User: The target is an Lrp/AsnC family transcriptional regulator from Nitrososphaerota.

Target sequence: MPTAYVLINCDISHKTEVIKELSQLPGIFEVAEVHGAYDILVKLNQGSVDELKETIKWHLKKIPEIKSTVTLIAIESTDPGLS

Starting minibinder: SKRRRMEVLIEYDPGEGEIDMKKLQKLKEALILKIGEIFMKYRERDLEDKFLEELLEYLRSLGYKARARREGKIAEVQARGDDYIKIHIEFRNQ

The two are predicted to dock like this:
């Protein structure tokens, strides 16, 4: 099952509101405040990469307080490794 | 662009050792978070090589012998130690 990691910068004065809205994403399993280059990390799972792209596109579009995002879609290999 | 996307596939070979799946998951998550941090720093167009340089520095700081290869929007990073990590990257603009 693919996992999306969304790294978010937002206005500090709206961070609590943004976190509340992010917590409603379909497939969400973590929303965390972080330090460094970004303010918030969101993790979600869905059945396909296309579902993840649509979920993120639609729900982030509705949150104008978000300044910038980076989306990383991780596809785990089940290959047992190199022989 | 204000909203950038990267698609990442991580392949892992523990080598000769037995590996705790919990430790493997933590390693993958740390890699994803660091990749994201570096990508946010270099999210503008035509900065993919700077992104890869910094990712290589990170992997080397963990004790790996690391190298990268890029052709257009596709890159492959390999990190070799007692274990082996291969990271396939596609840079997307949306």
């Amino acid at each position: 099952m693919p996992t999306a990691y969304v790294l978010i910068n937002c206005d500090i004065s709206h961070k609590t509101e943004v976190i509340k809205e992010l917590s409603q994403l379909p497939g969400i399993f973590e929303v965390a405040e972080v330090h460094g280059a970004y303010d918030i990390l969101v993790k979600l799972n869905q059945g396909s990469v296309d579902e993840l792209k649509e979920t993120i596109k639609w729900h982030l579009k509705k949150i104008p307080e978000i300044k910038s995002t980076v989306t990383l879609i991780a596809i785990e290999s089940t290959d047992p490794g190199l022989s | 662009s204000k909203r950038r996307r990267m698609e990442v596939l991580i392949e892992y070979d523990p080598g000769e050792g037995e590996i705790d799946m919990k430790k493997l998951q933590k390693l993958k998550e740390a890699l994803i978070l660091k990749i994201g941090e570096i990508f946010m720093k270099y999210r503008e167009r035509d900065l993919e090589d700077k992104f890869l340089e910094e990712l290589l520095e990170y992997l080397r700081s963990l004790g790996y012998k690391a190298r990268a290869r890029r052709e257009g929007k596709i890159a492959e990073v390999q990190a070799r130690g007692d274990d082996y990590i291969k990271i396939h990257i596609e840079f997307r603009n949306q």

Model: Every structure and outcome here is a computed prediction, untested by experiment.

User: What does L9A+E29L+G36N do to the binder?

Model: This mutant is predicted to bind worse, so the start remains the working design. Binder Leu9 packs against target Ile75 and Ser77, Glu29 forms a salt bridge with target Lys43, and Gly36 grazes target Leu7 and Leu72. The replacements shorten the first side chain, neutralize the second and enlarge the third. Any could matter, and the mutant has no reliable pose to tell them apart.

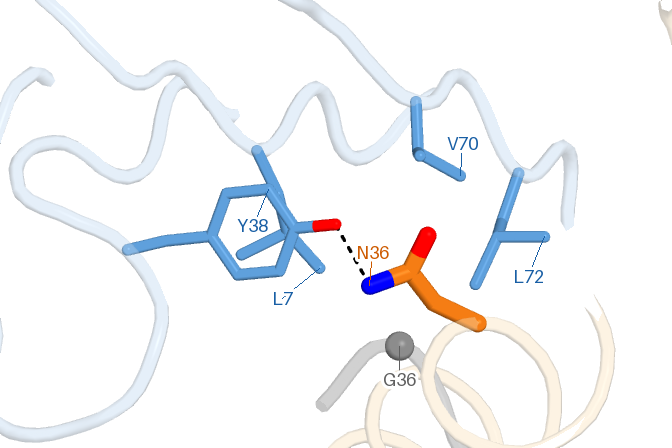
G36N near target Leu7, Tyr38, Val70 and Leu72, with the old side chain gray, the new one orange and target residues blue. In every panel, a dashed line is a polar contact in that particular model; the description keeps to bonds found in a majority of the models.

User: How about E7R?

Model: It is predicted to destabilize the complex and is dropped. Glu7, on the binder's first strand, pairs with target Lys53. Arginine would turn that attraction into repulsion, a plausible cause, though the mutant's placement is uncertain.

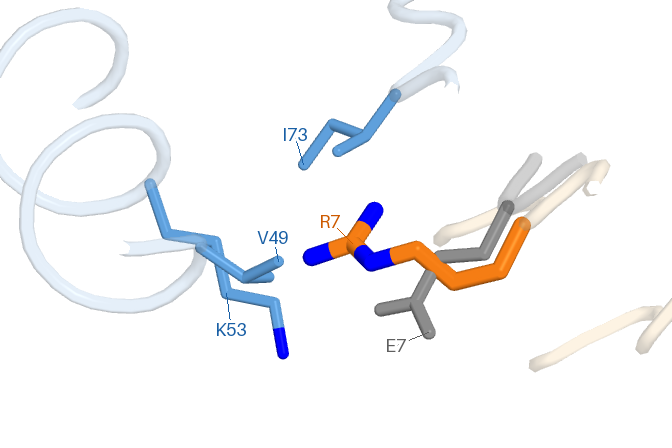
E7R laid onto the earlier pose, with target Val49, Lys53 and Ile73.

User: And I74E?

Model: Predicted binding is about the same, so the working design stays. The pose shifts, but neither isoleucine nor glutamate at this site on the binder's third strand keeps steady contact with the target.

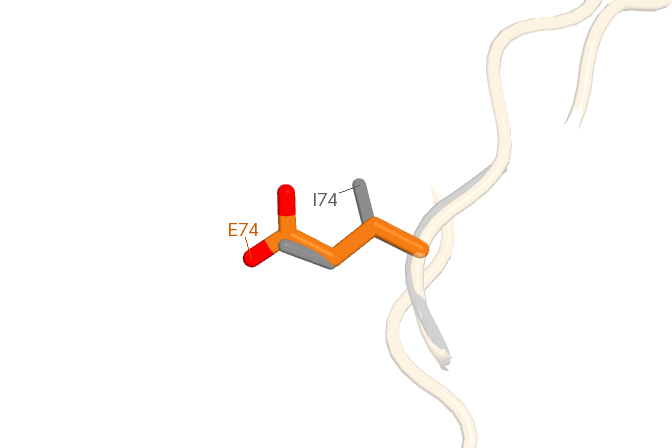
I74E, with the old binder laid onto the new pose and no target residue close enough to draw.

User: What happens with E11D+K22V+E90R?

Model: The mutant is predicted to bind better and becomes the working design. On the binder's fourth strand, Arg90 donates a hydrogen bond to the backbone of target Ser83, where glutamate had no steady contact. Binder Met6 also gains packing against target Leu72. Asp11 only brushes target Ser77, as Glu11 did, and position 22 has no steady contact either way. The new hydrogen bond may help, but no replacement can be credited alone.

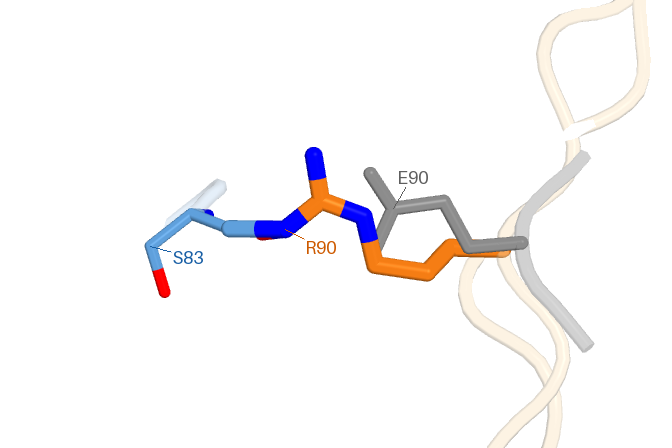
E90R beside target Ser83.

User: What about D11E+R90Q?

Model: Together they are predicted to destabilize the complex, and neither is kept. Gln90 loses the hydrogen bond to target Ser83. The longer Glu11 packs against target Ile75 but sits near target Asp79, a like charge. As the pose shifts, binder Ile32 gains target Leu72, while binder Leu33 and Met40 lose target Tyr5 and Ile8. The lost bond, the repulsion or both could be responsible.

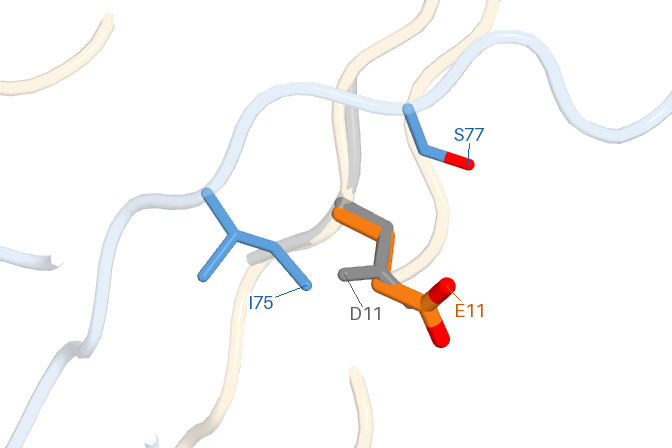
D11E near target Ile75 and Ser77, with the old binder laid onto the new pose.

User: How does I10L+E29P fare?

Model: It is predicted to bind far worse and is set aside. Binder Ile10 has no steady target contact, whereas Glu29 pairs with target Lys43. Proline removes that charge and, lacking a backbone NH, may distort the binder's first helix. That makes it the likelier cause, although the replacements come together and no dependable pose emerges.

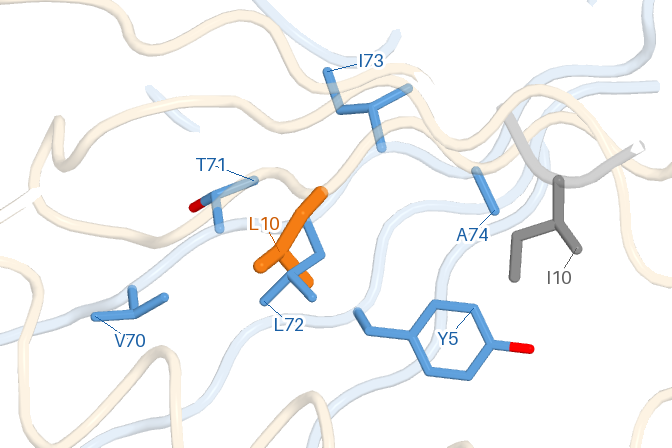
I10L laid onto the earlier pose, with target Tyr5 and Val70 through Ala74.

User: What does L33F do?

Model: Worse binding is predicted, so Leu33 stays. From the binder's helix, leucine packs against target Tyr5 and Leu41. Phenylalanine keeps Leu41 but trades Tyr5 for Leu7, and the pose shifts. Binder Lys2 and Arg4 lose backbone hydrogen bonds to target Thr69 and Thr71, although new bonds form elsewhere. The larger ring seems to fit only by disturbing the pairing between the binder and target strands.

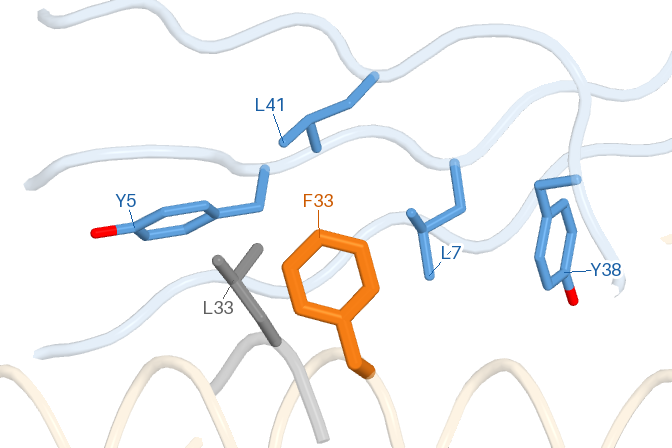
L33F among target Tyr5, Leu7, Tyr38 and Leu41.

User: And K23T?

Model: This replacement is predicted to stabilize the complex greatly, and it joins the working design. Neither lysine nor threonine at this helix position contacts the target steadily. Elsewhere, binder Val8 and Ile32 gain packing against target Leu72, and binder Glu29 gains a hydrogen bond to target Tyr5. The helix may sit more favorably, but the contacts do not show how Thr23 would cause that.

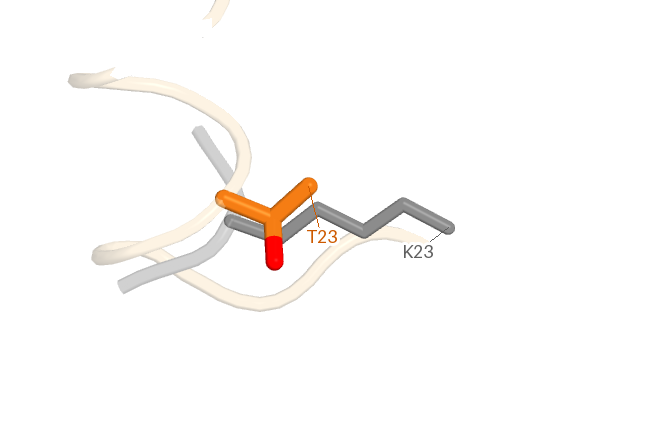
K23T, with no target residue close enough to draw.

User: What is the effect of F39N?

Model: The mutant is predicted to bind far worse, so Phe39 remains. Both side chains touch target Val70, but a small polar amide is a poor substitute for an aromatic ring against valine. Binder Glu29 also loses its hydrogen bond to target Tyr5, and binder Leu33 and Met40 lose packing against target Tyr5 and Ile8. Phe39 probably helps seat the whole helix.

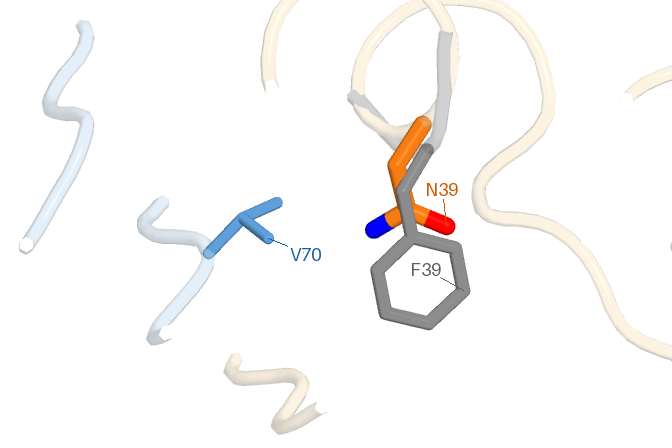
F39N beside target Val70.

User: How about E7T+I32V+M40Y?

Model: A large destabilization of the complex is predicted, and the mutant is discarded. Thr7 gives up the salt bridge to target Lys53 and only skims Thr71, while Val32 still packs against target Tyr5 and Leu72. Flexible Met40 nestles among target Leu7, Ile8, Asn9, Thr69 and Val70, but Tyr40 lies against Ala37 and Tyr38 instead. The pose shifts, and binder Lys2 and Arg4 lose their backbone bonds to target Thr69 and Thr71. The tyrosine may not fit the methionine's site, though its effect is not isolated.

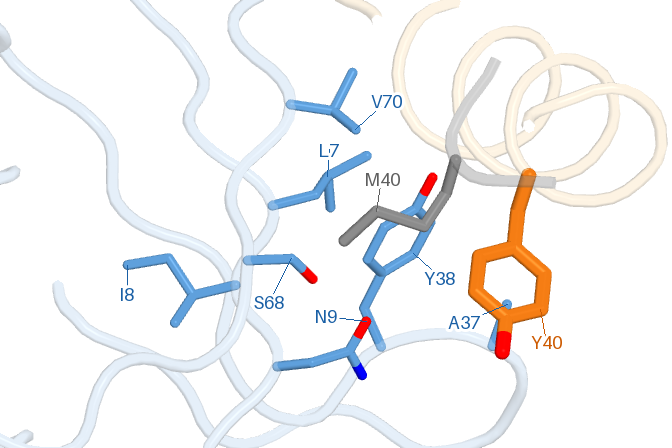
M40Y with target Leu7, Ile8, Asn9, Ala37, Tyr38, Ser68 and Val70.

User: What happens with L9V+R90L?

Model: It is predicted to bind worse and is not carried forward. Binder Leu9 reaches target Ile75, Glu76 and Leu82, whereas the shorter valine packs against Ile75 and Ser77. Arg90 by now only grazes target Leu82, and Leu90 has no steady contact. Binder Asp11 gains a hydrogen bond to target Ser77, which apparently does not make up for the reduced reach over this target loop.

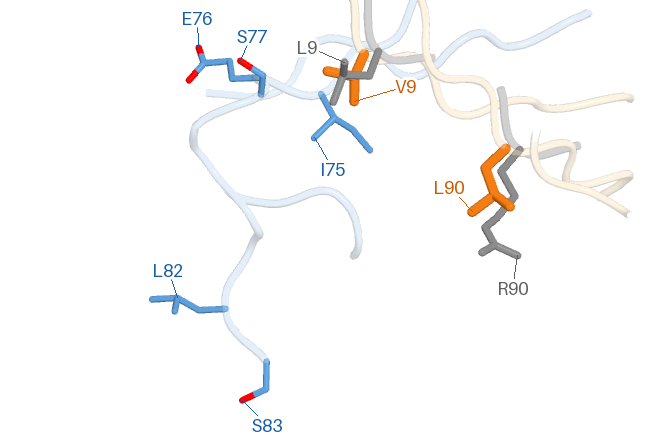
L9V and R90L near target Ile75, Glu76, Ser77, Leu82 and Ser83.

User: And I35P?

Model: Far worse binding is predicted, and Ile35 is retained. It packs against target Leu72 from within the binder's helix. Proline would shrink that hydrophobic contact and probably kink the helix, but the model cannot place the mutant with confidence.

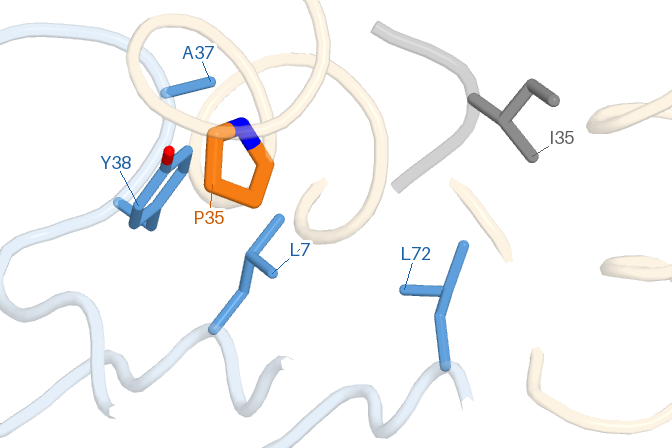
I35P laid onto the earlier pose, with target Leu7, Ala37, Tyr38 and Leu72.

User: What does K2T+V8Y do?

Model: The pair is predicted to destabilize the complex severely, leaving the working design unchanged. Binder Lys2 packs against target Ser68 and pairs through its backbone with Thr69. Binder Val8 packs against target Leu72 and makes backbone bonds to Ile73 and Ile75. A bulky tyrosine could pry the strands apart, but without a trustworthy pose or separate mutants, that remains a guess.

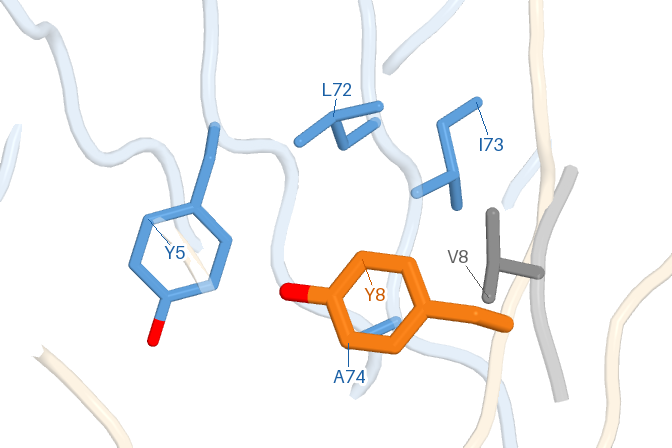
V8Y beside target Tyr5, Leu72, Ile73 and Ala74.

User: How does M6K+R90E fare?

Model: This mutant is predicted to bind far worse and is dropped. Binder Met6 makes backbone bonds to target Thr71 and Ile73 and packs against Leu72. The mutant adopts a different pose, with Lys6 merely brushing target Ser68 and Thr69, and Glu90 losing arginine's light touch on target Leu82. The cost of burying a charge beside Leu72 is a likely explanation, though Glu90 may contribute.

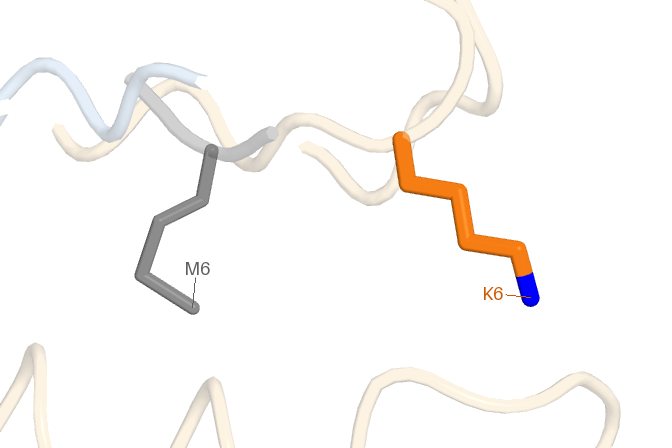
M6K, with the old binder laid onto the new pose and no target residue close enough to draw.

User: What about G36F?

Model: It is predicted to destabilize the complex strongly, so Gly36 stays. Glycine lies lightly against target Leu7, Val70 and Leu72. Phenylalanine packs against all three, plus Tyr5, Val6 and Thr71. Its binder neighbors gain some contacts, but Glu29, Leu33 and Met40 lose packing against target Tyr5, Leu41 and Ile8, respectively. The ring probably wedges the helix out of place, so more contact at one position need not mean a better fit.

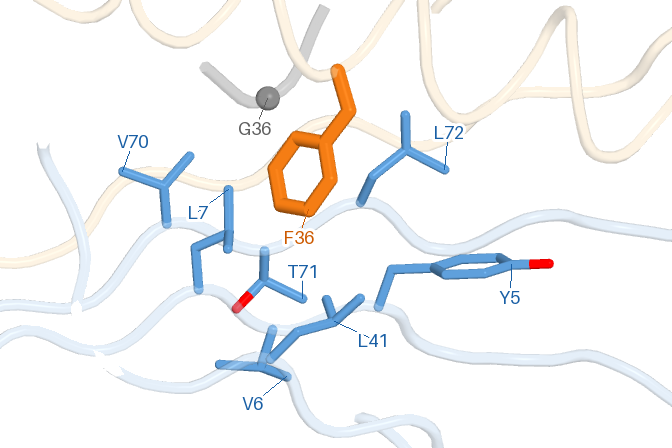
G36F among target Tyr5, Val6, Leu7, Leu41, Val70, Thr71 and Leu72.

User: And R43L+V77I?

Model: The mutant is predicted to bind better and becomes the working design. In a binder loop, Arg43 packs against target Ser68 and Val70, while Leu43 touches only Val70, a good hydrophobic match. Binder position 77, on the third strand, has no steady target contact before or after. Binder Arg92 is no longer near the like charge of target Lys53, but binder Glu7 also loses its salt bridge to that lysine, so this bridge seems dispensable. Either replacement could account for the gain.

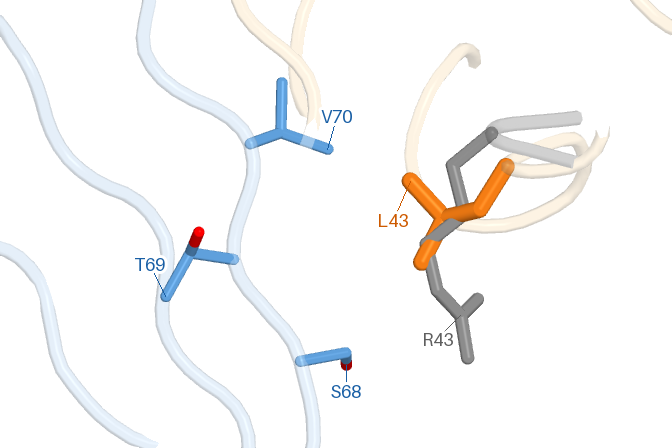
R43L near target Ser68, Thr69 and Val70.

User: Which design is best overall?

Model: The one carrying E11D+K22V+K23T+R43L+V77I+E90R. It is predicted to bind far better than the start, with a confidently modelled interface.

Final sequence: SKRRRMEVLIDYDPGEGEIDMVTLQKLKEALILKIGEIFMKYLERDLEDKFLEELLEYLRSLGYKARARREGKIAEIQARGDDYIKIHIRFRNQ

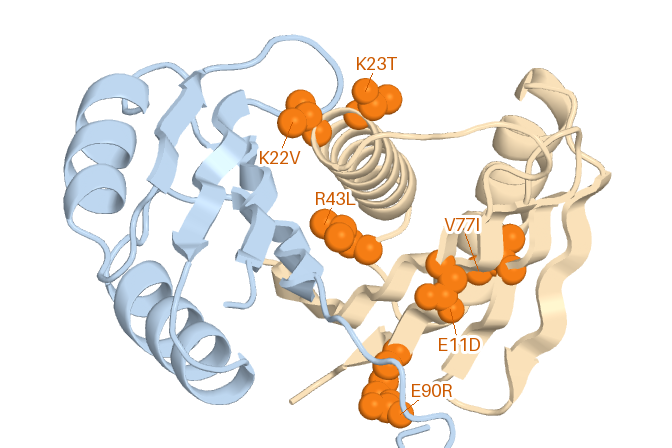
The final complex, with the target pale blue, the binder pale orange and side chains that differ from the start as orange spheres.

User: What does this target want from a binder?

Model: The predictions favor a strand and a helix working together. Binder Lys2, Arg4, Met6 and Val8 pair through their backbones along the target from Lys67 to Ile75. Positions 6 and 8 suit modestly sized hydrophobic side chains against target Leu72, and Leu9 covers the loop around target Ile75.

On the helix, they favor aliphatic residues at 32, 33 and 35 against target Tyr5, Leu41 and Leu72, with Phe39, flexible Met40 and the loop's Leu43 around target Val70. Glycine at 36 leaves room for close approach, and Glu29 suits target Lys43 and Tyr5. Positions without direct contact, such as binder 23, can matter too.

They disfavor helix prolines, phenylalanine at 33 or 36, a small polar residue at 39, and arginine at 7 facing target Lys53. Lysine at 6 and tyrosine at 8 or 40 also look risky, though these appear only alongside other replacements.